# Designing a nanobody against the bacterial ribonuclease P protein component

Target, the ribonuclease P protein component: MSPAAGKPPVPGSRHTLPKSERIRRRSEFSALFESGRRIHTGSLTVILGRNPSGTRRLGLVVGRRVAKTAVRRNRMKRLLREFFRLNKHRLPASQDILIVARKDFSSMKCQDLCGELEKALAGRMKA

Starting nanobody, numbered sequentially along the chain: QVQLVESGGGSVQAGGSLRLSCAASGYTDLLFAAGWFRQAPGKEREGVAALDIDDGSAYYADSVKGRFTVSLDNAKNTVYLQMNSLKPEDTALYYCAAGHFGVGPNWRESDFHYWGQGTQVTVSA

In silico complex, binder last:
Amino acid sequence: MSPAAGKPPVPGSRHTLPKSERIRRRSEFSALFESGRRIHTGSLTVILGRNPSGTRRLGLVVGRRVAKTAVRRNRMKRLLREFFRLNKHRLPASQDILIVARKDFSSMKCQDLCGELEKALAGRMKA
Amino acid sequence: QVQLVESGGGSVQAGGSLRLSCAASGYTDLLFAAGWFRQAPGKEREGVAALDIDDGSAYYADSVKGRFTVSLDNAKNTVYLQMNSLKPEDTALYYCAAGHFGVGPNWRESDFHYWGQGTQVTVSA
Repeated sequence: MSPAAGKPPVPGSRHTLPKSERIRRRSEFSALFESGRRIHTGSLTVILGRNPSGTRRLGLVVGRRVAKTAVRRNRMKRLLREFFRLNKHRLPASQDILIVARKDFSSMKCQDLCGELEKALAGRMKA
Repeated sequence: QVQLVESGGGSVQAGGSLRLSCAASGYTDLLFAAGWFRQAPGKEREGVAALDIDDGSAYYADSVKGRFTVSLDNAKNTVYLQMNSLKPEDTALYYCAAGHFGVGPNWRESDFHYWGQGTQVTVSA
């Protein structure tokens, strides 16, 4: 078992990420869209960049054109936030990660989505 | 990167019609807005129409409402501007634009991050 890859979900956690762990400003999103390192998967476009704040931060883009209902979009966001929460310590310090959904993965098992992300981020996360 | 290429410009008599096309290529999954702008000689560039790519809402300058229609063909990554009942004052260089974020009724030029080269529309009396 890999402790870094296999950490269990935190029981009872229902909160969104704290503000310090979120990409918040439109200018920061635009900078990542313009110059970030892109990794394409079947379900996602993952964009990596550095920030000056010393924290790991997550941004999410889940549009209506990939998932028609708010329920589905919220599930997709929840799956991605859970991956980040459990794995952020494995990313370099000061890492921004922006995840853009390419299709509706709301029905995907958590472990399958996590596996897709692990594969995409191979060599960019600690084991 | 995102590249935008306009086509469909030309000369037409007043009352006529033209359809402009804007083909997008590159990382188009990052685009959530499309727009058309125009600039007549000696004038500032002005907004003509905007489209929220995600929900399909369209917005128009008052000067073109009822005459122009913006639309999207997702399969071709192409945005169109159908221009009907053209007037000499519609003569301008027309630009396609695209943005990272969706747009609403208060859309502005600063909502757009990528621009085409422009296509000339000339309407004679």

All structures and outcomes here come from a prediction model rather than measurement, and real binding may differ.

## I53L

Upon I53L, in the binder's CDR2, the complex is predicted to form more readily. The model cannot place the starting design on the target with confidence, but it can place this mutant, with L53 grazing R65 in a target loop. Leucine and isoleucine differ only in where they branch, and so faint a contact hardly explains the gain. Moving the branch away from the backbone may help CDR2 settle. This mutant becomes the reference, the best design so far, on which the next mutation is made.

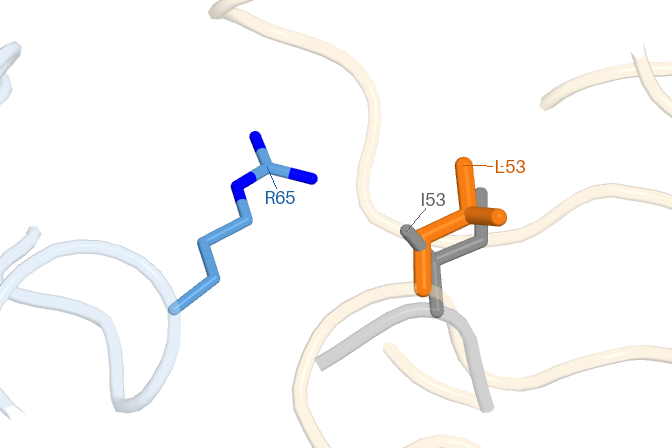
I53L beside target R65, with the old side chain in gray, the new one in orange and the target in blue. Dashes in these pictures mark polar contacts in a single prediction; a bond that most other predictions lack is treated as absent in the text.

## F101S+G102A

F101S+G102A, in CDR3, sharply reduces predicted binding relative to the reference. Binder F101 had rested against the target's helical residues R26, F29 and F33, with G102 just reaching R26. The mutant has no reliable placement. Serine is too small and polar to replace a ring lying against aromatic neighbors, while alanine restricts backbone shapes that glycine allows. Either change could be responsible, and neither is kept.

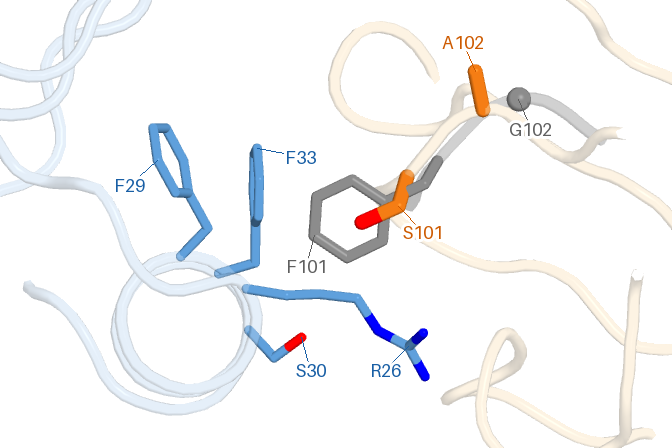
F101S+G102A with target R26, F29, S30 and F33.

## H113A

According to the prediction, H113A makes the binder better at holding the target. This CDR3 histidine only brushed S30 and E34 on the target's helix, and alanine makes no lasting contact. Meanwhile, binder D29 comes to lie against target R102, and binder L30 leaves target R38. A plausible reading is that trimming a marginal side chain lets CDR1 seat differently. H113A joins I53L in the reference.

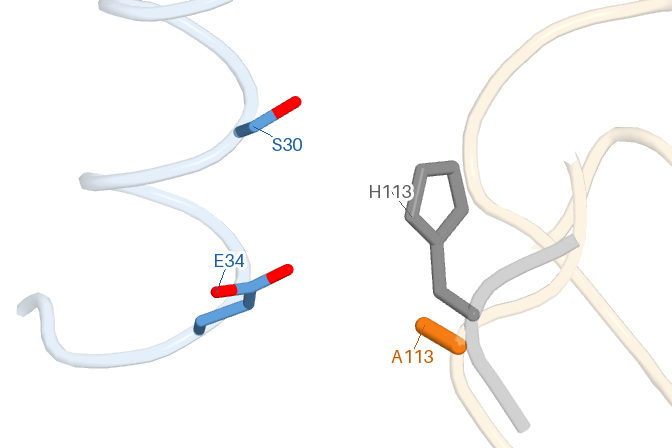
H113A with target S30 and E34.

## L31D

With L31D, in CDR1, the modelled complex forms far less readily. Binder L31 had hydrogen-bonded to target R65 through its backbone, and the mutant cannot be positioned with confidence. An acid near an arginine looks attractive, but that bond does not use the side chain. The short, charged aspartate may instead disturb the loop that presents the backbone. L31 stays.

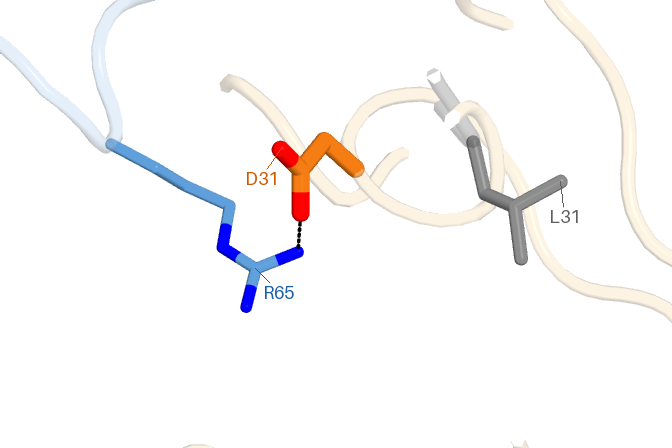
L31D with target R65.

## L31E+L53I

The predicted effect of L31E+L53I is a steep drop in binding. The reference has binder L31's backbone bond and L53's light touch, both to target R65, whereas the mutant has no dependable pose. This echoes L31D, but it also restores the starting isoleucine at 53, so the glutamate cannot be blamed separately. Both mutations are dropped.

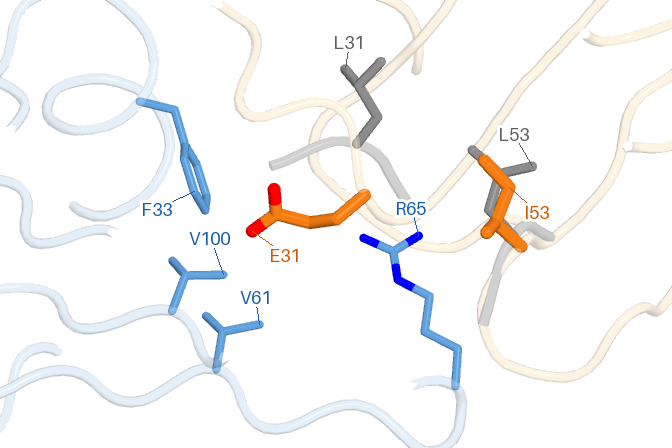
L31E+L53I laid onto the reference's pose, with target F33, V61, R65 and V100.

## D54E

D54E, in CDR2, is predicted to leave the binder much worse at holding the target. Binder D54 fits against target G63 and R64 and hydrogen-bonds to the backbones of R64 and R65. Glutamate keeps the G63 contact and the bond to R64 and gains a salt bridge with R65, but gives up the packing on R64 and the bond to R65's backbone. Binder D29 also loses its backbone bond to R65, and binder F32 its packing there.

The charge is unchanged, so length is the likely problem: one extra methylene seems to spoil a close fit, and the new salt bridge does not make up for it. D54 is retained.

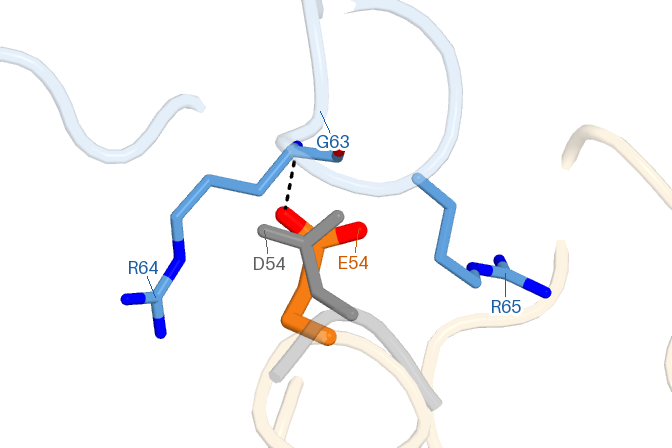
D54E with target G63, R64 and R65.

## D52N

Upon D52N, also in CDR2, the complex is expected to form more readily. Neither residue has a persistent contact with the target, so the contacts offer no explanation. Asparagine keeps aspartate's shape without its charge, which might steady a loop that also carries D54 and D55. The reference is now D52N+I53L+H113A.

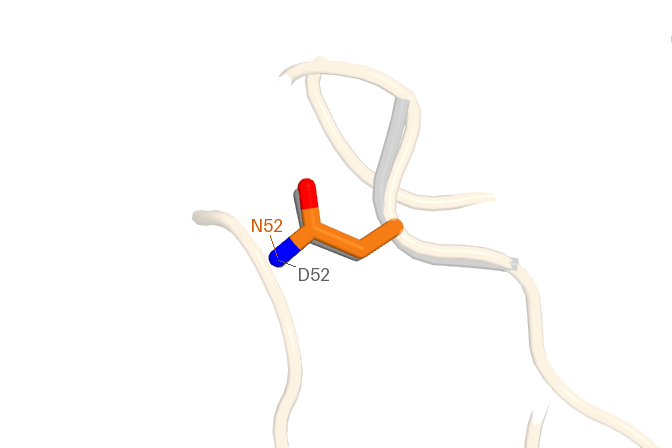
D52N, with no target residue close enough to be drawn.

## L53I+F101L

L53I+F101L lowers predicted binding relative to the reference. Binder I53 presses on target R65 more closely than leucine did, and L101 still covers target R26, F29 and F33. Binder G102 gains a backbone hydrogen bond to R26. In CDR1, L30 trades target I47 for R38, while Y27 loses R38. Leucine evidently can occupy the phenylalanine's site, but this pair alone cannot show which mutation carries the cost. Neither is adopted.

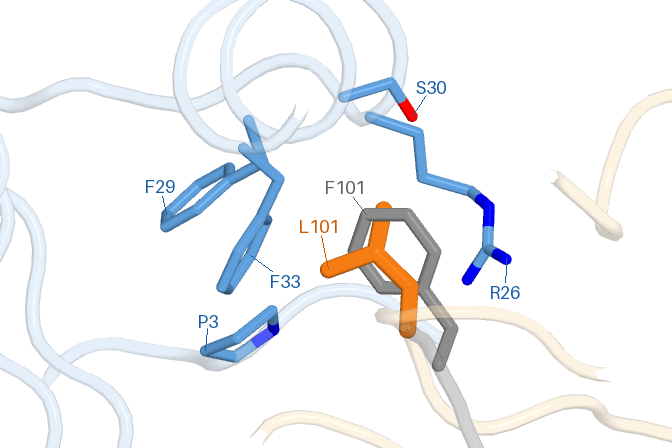
F101L, from L53I+F101L, with target R26, F29, S30 and F33.

## L53I+A113N

In the model, L53I+A113N makes the binder far worse at holding the target. Binder I53 again lies against target R65. A113, which in the current reference skims target E34, becomes an asparagine skimming both S30 and E34, as the original histidine did. Binder L30 loses target T45, and binder F101 loses target F33. A larger side chain at 113 may nudge the binder off these contacts, although L53I is present too. The reference is unchanged.

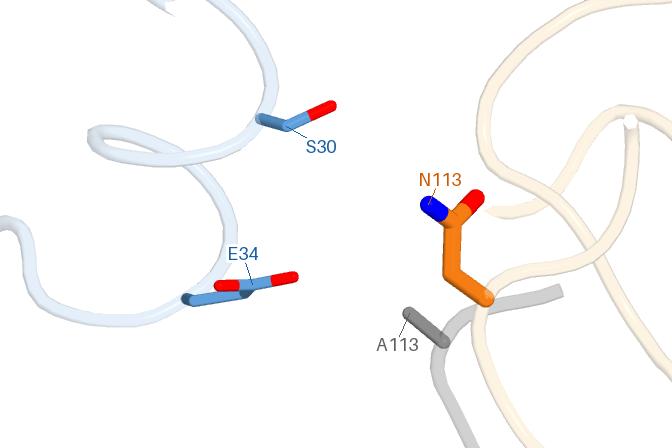
A113N, from L53I+A113N, with target S30 and E34.

## L53I

With L53I alone, the predicted complex forms less readily. The binder's light touch on target R65 becomes firmer packing, so more contact need not mean a better design. As with I53L, loop shape may matter more, and leucine stays.

This mutant also helps interpret the two before it. L53I+F101L suffers a broadly similar setback, so F101L need not be costly. L53I+A113N falls much further, suggesting that asparagine at 113 adds a penalty of its own.

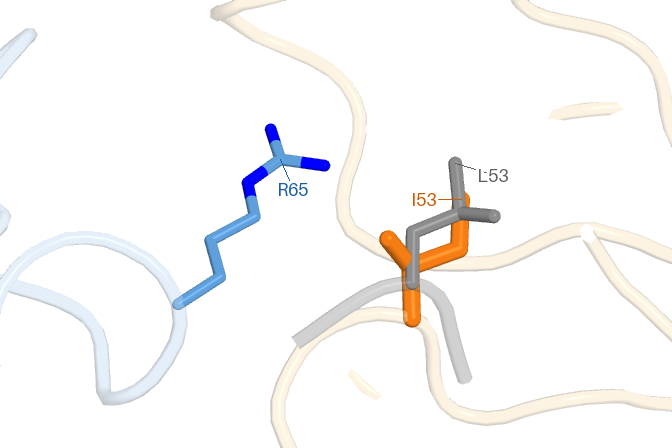
L53I with target R65.

## L31Y+Y114D

L31Y+Y114D improves predicted binding over the reference. In CDR1, Y31 keeps the backbone hydrogen bond to target R65. In CDR3, Y114 had only glanced off target F33 and E34, and aspartate makes no regular contact. Binder L30 regains target R38.

Position 31 thus accepts a large uncharged side chain, whereas both mutants with an acid there fared badly. The change at 114 resembles H113A in removing bulk beside the helix. Neither mutation is tested alone, so the credit belongs to the pair, and both enter the reference.

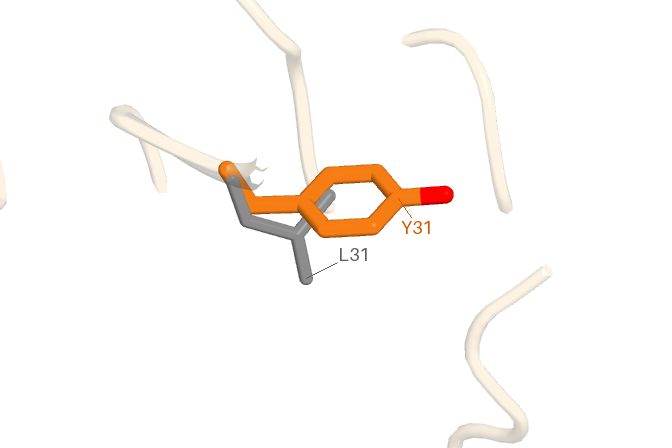
L31Y, from L31Y+Y114D, with no target residue close enough to be drawn.

## L30I

According to the prediction, L30I leaves the binder about as good at holding the target. Binder L30 nestles between the target's helical F33 and its strand residues R38, T45, I47 and V100. Isoleucine keeps F33, T45 and V100 but not R38 or I47, and binder Y27 also slips off R38. A similarly sized hydrophobic side chain apparently preserves what matters most here. With no clear gain, the reference keeps L30.

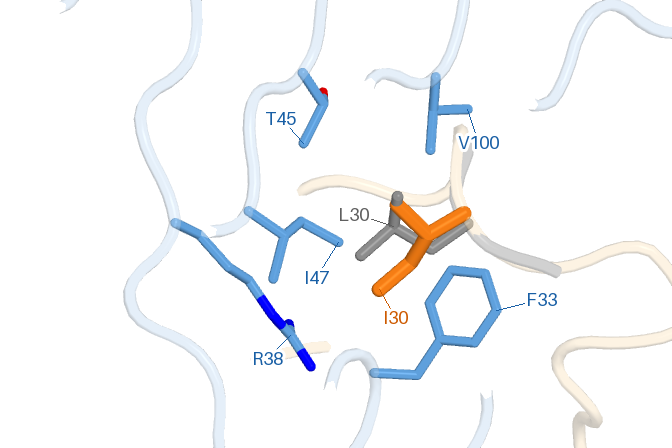
L30I with target F33, R38, T45, I47 and V100.

## F32Q

Upon F32Q, in CDR1, the complex is predicted to form much less readily. Binder F32 lies against target V61 and R65, while glutamine only just reaches V61. Binder D29 loses its backbone bond to R65 as L53 gains one, and binder Y27 shifts from target R38 to R102. The ring probably offers a flat, nonpolar surface to both the valine and the arginine's long side chain, which a flexible amide cannot supply. F32 remains.

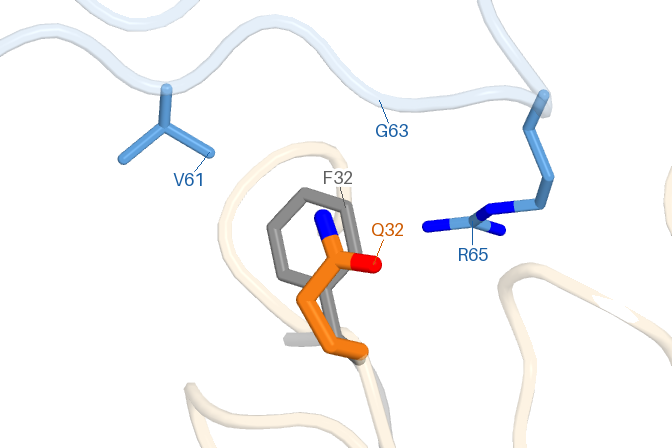
F32Q with target V61, G63 and R65.

## Y27L+F101I

Y27L+F101I greatly reduces predicted binding. In CDR1, Y27 had leaned on target R38 and H40, and leucine holds on to neither. In CDR3, I101 keeps target R26 and F29 but contacts S30 in place of F33. Binder G102 gains a backbone bond to R26, but D29 loses its hydrogen bond to target T45, and L30 loses target F33 and I47. The smaller side chains may lack the reach of the rings they replace. Their effects cannot be separated, and both are discarded.

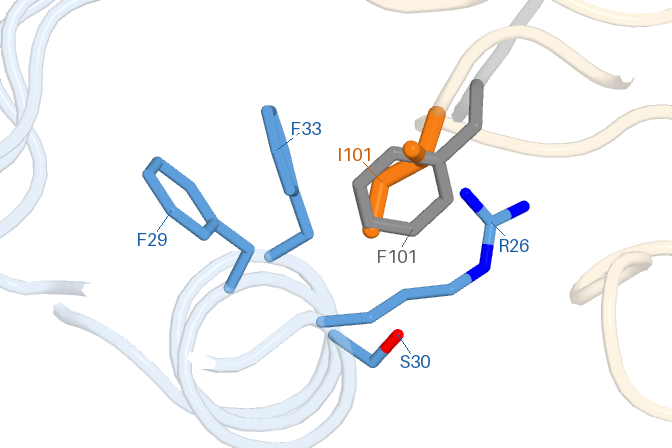
F101I, from Y27L+F101I, with target R26, F29, S30 and F33.

## L30Q+F101H

The model finds L30Q+F101H far worse at holding the target, and no longer places the binder with confidence. In the reference, binder L30 and F101 both contact target F33, with L30 extending toward I47 and V100, and F101 toward F29. Polar replacements probably cost more to bury on this largely hydrophobic surface, though their individual shares are unknown. The reference stands.

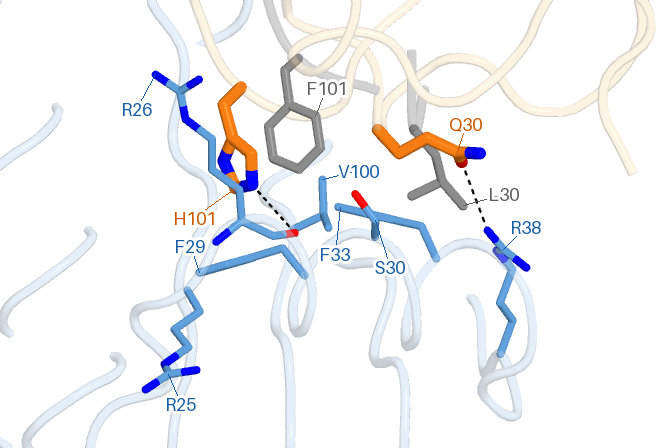
L30Q+F101H with target R26, F29, F33, R38 and V100 among the residues drawn.

## The best design and what the target wants

The best design is L31Y+D52N+I53L+H113A+Y114D. It is predicted to bind far better than the start, with a confidently modelled interface.

Final nanobody: QVQLVESGGGSVQAGGSLRLSCAASGYTDLYFAAGWFRQAPGKEREGVAALNLDDGSAYYADSVKGRFTVSLDNAKNTVYLQMNSLKPEDTALYYCAAGHFGVGPNWRESDFADWGQGTQVTVSA

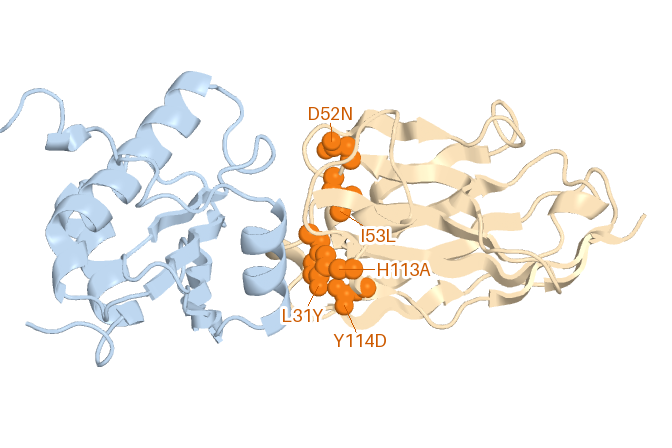
The final complex, with the target in pale blue, the binder in pale orange and side chains that differ from the start as orange spheres.

The predictions favor hydrophobic cover around target F33. Binder position 30 takes leucine or isoleucine, and F101 lies across R26, F29 and F33, where leucine may also serve. Binder H100 touches F33 too, but is untested. Aromatic residues are favored at binder 32, against target V61 and R65, and less certainly at 27, against R38 and H40.

The target's arginine-rich loop favors a precise fit. The short D54 of the binder bonds to the backbones of R64 and R65, while the backbones of binder D29 and Y31 also engage R65. Binder D29 additionally hydrogen-bonds to target T45. Salt bridges join binder D29, D55 and D111 to target R102, R64 and R26, respectively, although no mutant changes these acids.

Around this core, the predictions favor binder N52, L53 and A113, and Y31 together with D114, none of which makes much side-chain contact. They disfavor an acid at 31, a longer acid at 54, isoleucine at 53, histidine or asparagine at 113, glutamine at 32 and, judging from paired mutations, polar residues at 30 and 101.